The surface this binder covers on the bacterial HigA family addiction module antidote protein has three parts: a greasy patch formed mostly by helices, an acidic rim beside it, and a charged loop at the start of the chain. The binder is a helical miniprotein of 78 residues that meets this surface mainly with its second and third helices.

The target sequence: MELRERKPIHPGEVLSEDVLAELNMSGRQLADVLKVSPNRISEILRGRRAITADTALRLSRWLGTSPDFWLNLQQMYDLEVARMRAEETIEREVIPRVEAA

The starting binder: SKVEKLKKILTELAELMASVSEIFKKLGEQFLKAFEKTKDPIPIRMALRIGFNYIMRETEEAARKLRDIYRRFKEVIQ

All structures and outcomes here are computed predictions, plausible but untested by experiment.

At the outset, binder helix 2 lies against the target's F69, L73 and M76. Helix 3 reaches the target's I9 and V14 and pairs two arginines with the acidic rim. Each round mutates the current lead, meaning the best binder so far, and is judged against it.

Round 1 makes the mutation L48D in helix 3, and the binder is now predicted to bind less readily. The leucine has no consistent contact with the target, and the aspartate variant cannot be placed reliably, so contacts do not explain the loss. One possibility is that the leucine supports the binder's own fold, where a charge would be unwelcome. The starting design stays in the lead.

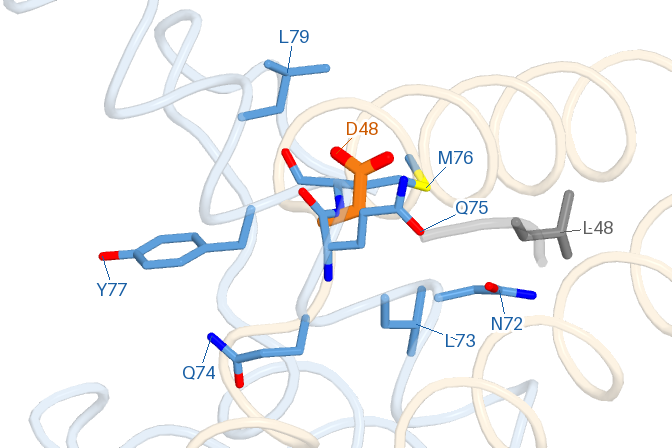
L48D laid onto the earlier design's pose, with the old side chain in gray, the new one in orange, and target residues including L73, M76 and Y77 in blue. Dashes in these pictures mark polar contacts in a single prediction; a bond that most other predictions lack is treated as absent in the text.

Round 2 tries F52Y, also in helix 3, and its predicted affinity comes out about even with the current lead. The phenylalanine has no steady partner, whereas the tyrosine rests against L3 and R4 in the target's loop. Binder R49 also picks up target L3, and binder N53 meets target R6 and hydrogen bonds to its backbone. These extra loop contacts bring no clear advantage, and the mutation is set aside.

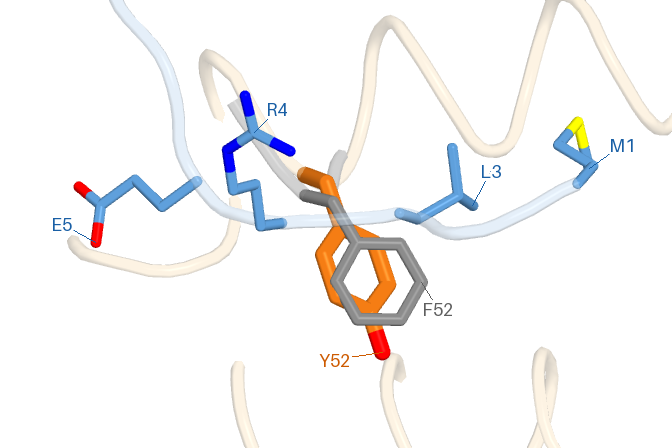
F52Y beside target residues M1, L3, R4 and E5.

In round 3, R57H at the end of helix 3 gives an increase in computed binding. The arginine hydrogen bonds to the backbone of target E5, but it also holds a positive charge close to target R6. Histidine, shorter and mostly neutral, gives up that bond and settles against R6. Relief from charge repulsion probably outweighs the lost bond. This variant becomes the current lead.

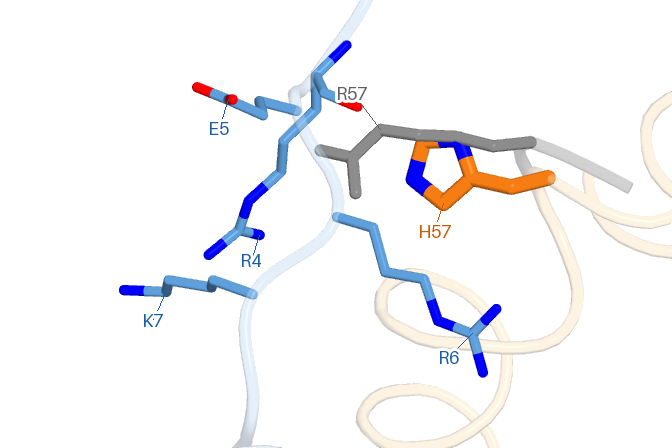
R57H with target residues R4, E5, R6 and K7.

Round 4 brings N53A in helix 3, a predicted improvement. Both side chains lie against target I9, so the partner is unchanged. Alanine may simply suit it better, offering a nonpolar methyl group in place of an amide that prefers water. It is also a better helix former than asparagine. N53A is carried forward.

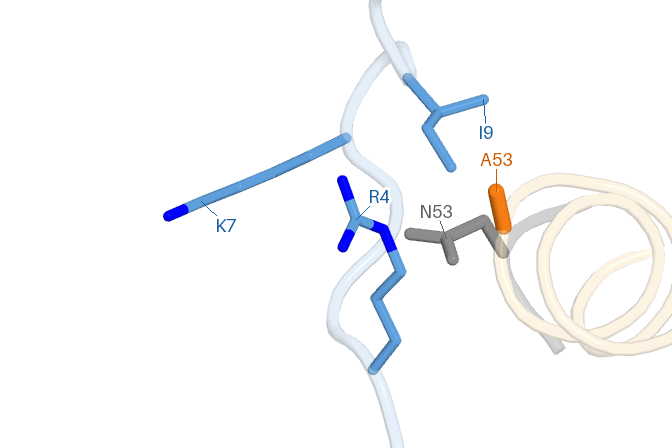
N53A with target residues R4, K7 and I9.

Round 5 tests P43I near the start of helix 3, and the variant is expected to bind more strongly than the current lead. The proline makes no lasting contact, while the isoleucine just grazes target L63 and T65. On helix 2, binder A34 also comes to rest on target T65. With so light a direct touch, some of the benefit may come from how the helices sit once the proline is gone. The lead takes on P43I.

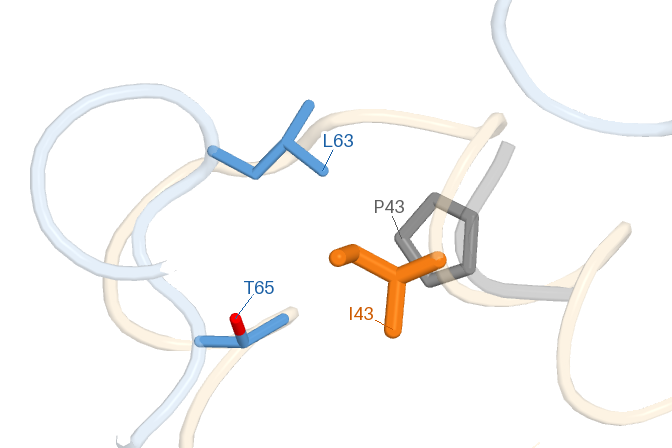
P43I near target residues L63 and T65.

With R45N in helix 3, the mutation for round 6, modelled association is disfavored relative to the current lead. The arginine lies along target D18 and E22 and forms a salt bridge with E22. Asparagine keeps only the D18 contact, and a new contact between binder H57 and target E5 does not make up the difference. The acidic rim appears to reward a long, positive side chain, so R45 stays.

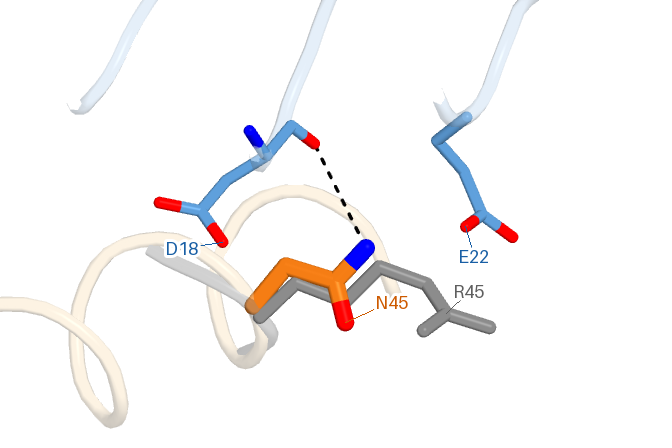
R45N facing target residues D18 and E22.

Round 7 combines F24L in helix 2 with R49W in helix 3, and the binder is predicted to bind far less readily. In the lead, F24 rests on target M76, while R49 runs past target I9, V14 and E17 and forms salt bridges with E13 and D18. The variant has no dependable bound arrangement. Tryptophan cannot replace those charge pairs, which makes it a natural suspect, but the smaller leucine could also cost packing. The two effects cannot be separated, and neither mutation is kept.

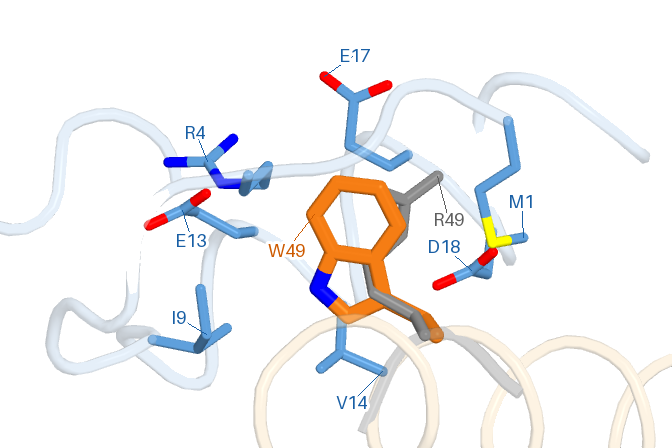
R49W among target residues including I9, E13, V14, E17 and D18.

Round 8 puts I23T into helix 2, and computed affinity comes out roughly level. Threonine touches target M76 just as isoleucine does, although binder Q30 loses a hydrogen bond to target S66. This contact with M76 does not seem to require a fully hydrophobic side chain. The current lead is unchanged.

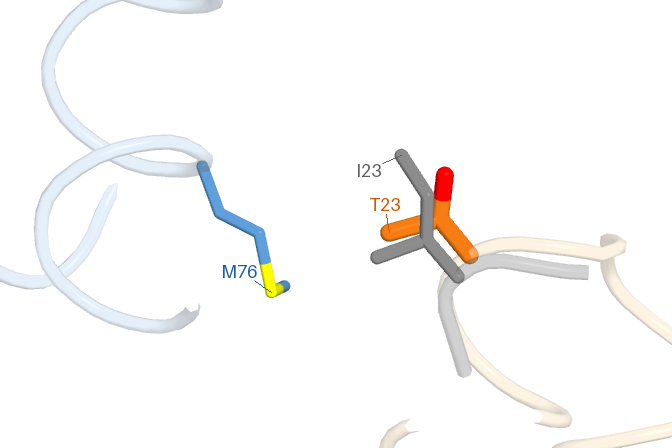
I23T next to target residue M76.

For round 9, the mutation is I50D in helix 3, and the result is a large decrease in predicted binding. The isoleucine sits against target L73 in the greasy patch, and with aspartate there, no convincing complex emerges. A likely reason is the cost of stripping water from a negative charge and pressing it against nonpolar side chains. The lead keeps I50.

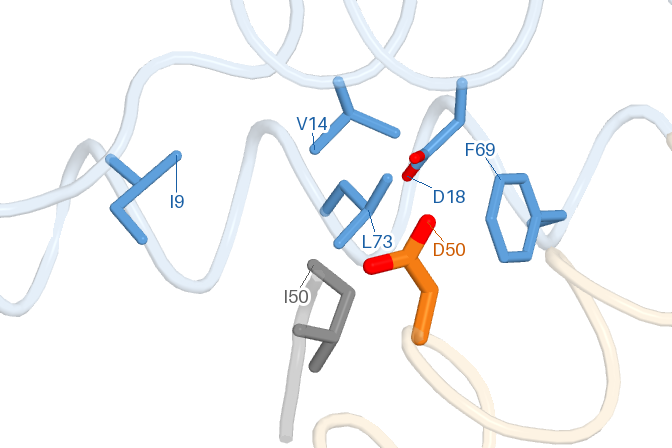
I50D with target residues I9, V14, D18, F69 and L73.

Round 10 pairs M46V in helix 3 with R67K in helix 4, and the prediction is a major setback. The methionine reaches target V14, V19, F69 and W70, of which the shorter valine retains only V14 and F69. Binder L27 loses its contact with target F69 as well. At position 67, arginine only brushes target M1 and L3, and lysine has no regular contact. Poorer filling of the greasy patch looks like the main cause, though neither mutation is tested alone. Both are dropped.

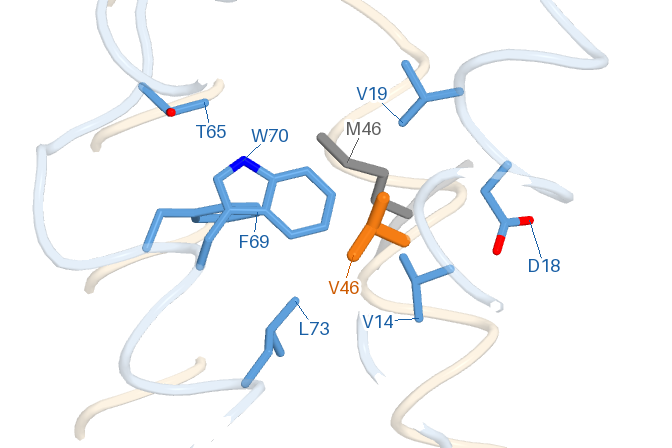
M46V with target residues including V14, V19, F69 and W70.

Round 11 joins T38L in helix 2 to R67Y in helix 4, and this variant is expected to bind less strongly than the current lead. Leucine makes fuller contact with target L63 and G64, which the threonine only skims. Meanwhile, tyrosine loses the arginine's light touch on target M1 and L3, and the hydrogen bond from binder Q30 to target S66 disappears. It is unclear which mutation is responsible, and the lead takes neither.

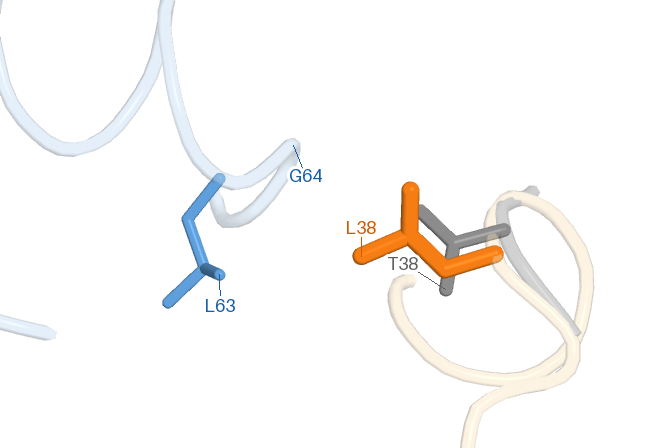
T38L beside target residues L63 and G64.

In round 12 the binder carries E60P in helix 4, and its modelled association is about on par with the current lead. Neither residue makes sustained contact with the target. Proline often disrupts helices, but this position is near the start of one, where it tends to be tolerated. The lead retains E60.

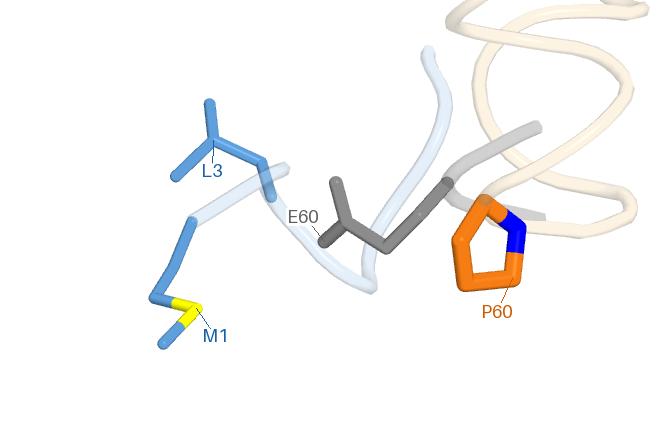
E60P shown with target residues M1 and L3.

Round 13 introduces F31S in helix 2, and the binder is now predicted to bind far more readily. The phenylalanine presses against target F69, which the serine hardly reaches. With the ring gone, binder I50 gains contact with F69, and binder Q30 hydrogen bonds to that residue's backbone. Some contacts lapse too: binder L27 with target L73, Q30 with target S66, and H57 with target R6.

Two aromatic rings in contact usually look attractive, but here the bulky binder ring may keep its neighbors from settling around F69. F31S joins the lead.

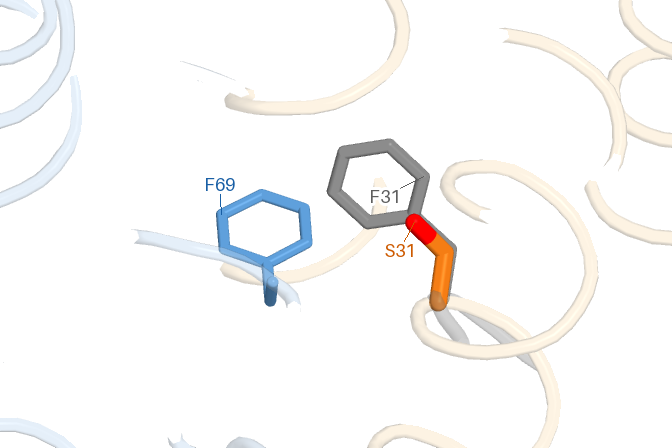
F31S next to target residue F69.

Round 14 tries I23Q in helix 2, and predicted affinity comes out about even. The isoleucine now touches target N72 and M76. Glutamine keeps the M76 contact, makes a backbone hydrogen bond with N72 and adds a hydrogen bond to target Q75. Elsewhere, binder H57 gains packing against target E5 and R6, while binder Q30 loses its bond to the backbone of target F69. The gains and losses may cancel, and exposed hydrogen bonds often add little because water competes for them. The lead stands.

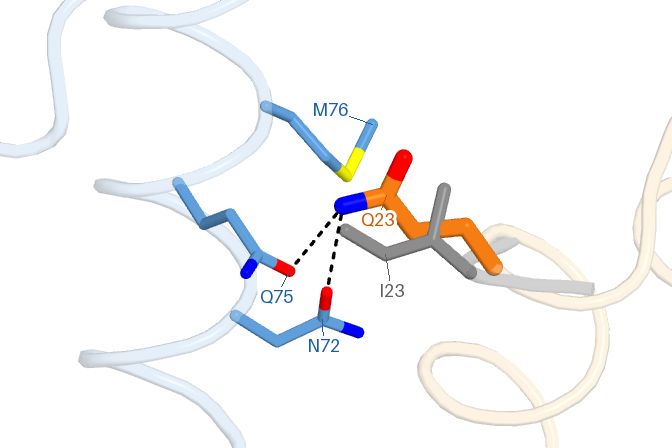
I23Q with target residues N72, Q75 and M76.

Round 15 makes I23S at the same position, with essentially no change in computed binding. Serine still meets target M76 but no longer N72, and binder H57 regains contact with target R6. Isoleucine, threonine, glutamine and serine all fare similarly here, which suggests a permissive spot at the edge of the interface. The mutation is not carried forward.

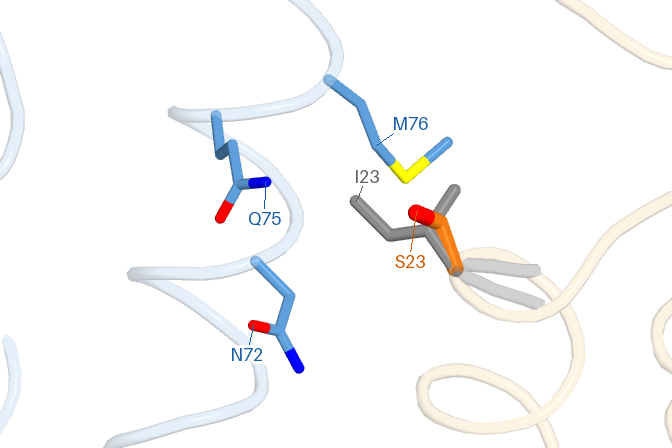
I23S with target residues N72, Q75 and M76.

Round 16 combines I23D in helix 2 with H57Q in helix 3, and the pair is a predicted improvement. Aspartate keeps the contact with target M76 and gives up N72. Glutamine loses the histidine's hydrogen bond to the backbone of target E5 and only brushes E5 and R6. Binder I50 gains target V14 and binder A53 gains target R4, while Q30 loses its bond to the backbone of target F69. The mutated residues' own contacts do not explain the gain, which may reflect a small shift in how the binder sits. Neither can claim the credit alone, and both are kept.

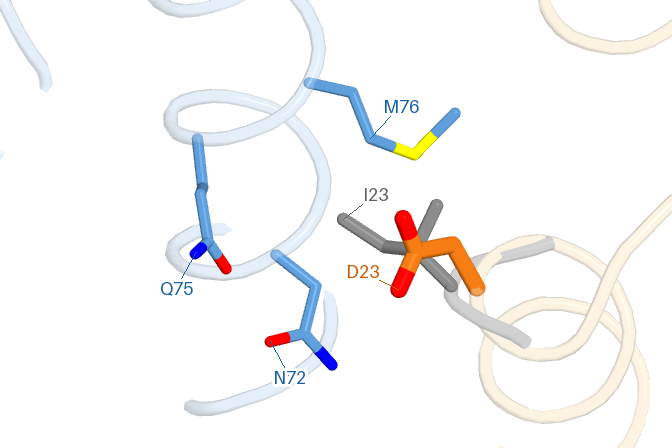
I23D with target residues N72, Q75 and M76.

That variant is the best of the series and is predicted to bind far better than the start, from which it differs by I23D, F31S, P43I, N53A and R57Q. Its interface is modelled with confidence.

The final binder: SKVEKLKKILTELAELMASVSEDFKKLGEQSLKAFEKTKDPIIIRMALRIGFAYIMQETEEAARKLRDIYRRFKEVIQ

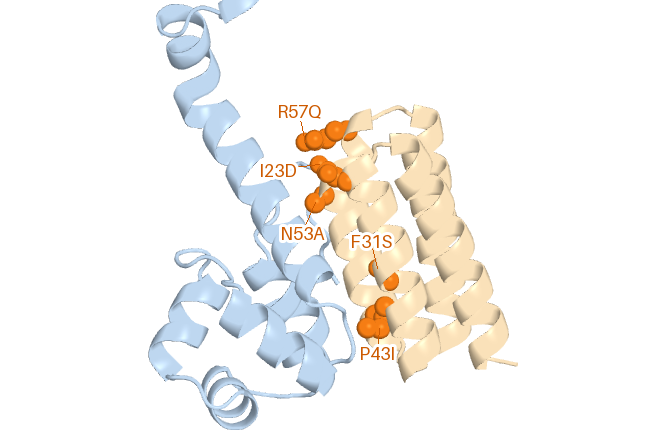
The whole final complex, with the target in pale blue, the binder in pale orange, and side chains that differ from the start as orange spheres.

For this target, the predictions favor a hydrophobic center flanked by positive charge. Binder M46 offers a long, flexible side chain to target V14, V19, F69 and W70, and binder I50 covers target V14, F69 and L73. The binder's F24, L27 and Y54 gather around target M76, with Y54 also hydrogen bonding to the backbone of target I9. Along the acidic rim, arginines at binder positions 45 and 49 pair with target E22 and D18.

Around that center, the predictions favor small side chains at binder positions 31 and 53, isoleucine over proline at 43, and an uncharged residue at 57, near target R6. Position 23 accepts a range of polar residues. The things to avoid are aspartate at 48 or 50, a bulky ring at 31, and loss of the salt bridge at 45. Shortening M46 or replacing R49 with a large aromatic also looks risky, though that evidence comes only from paired mutations.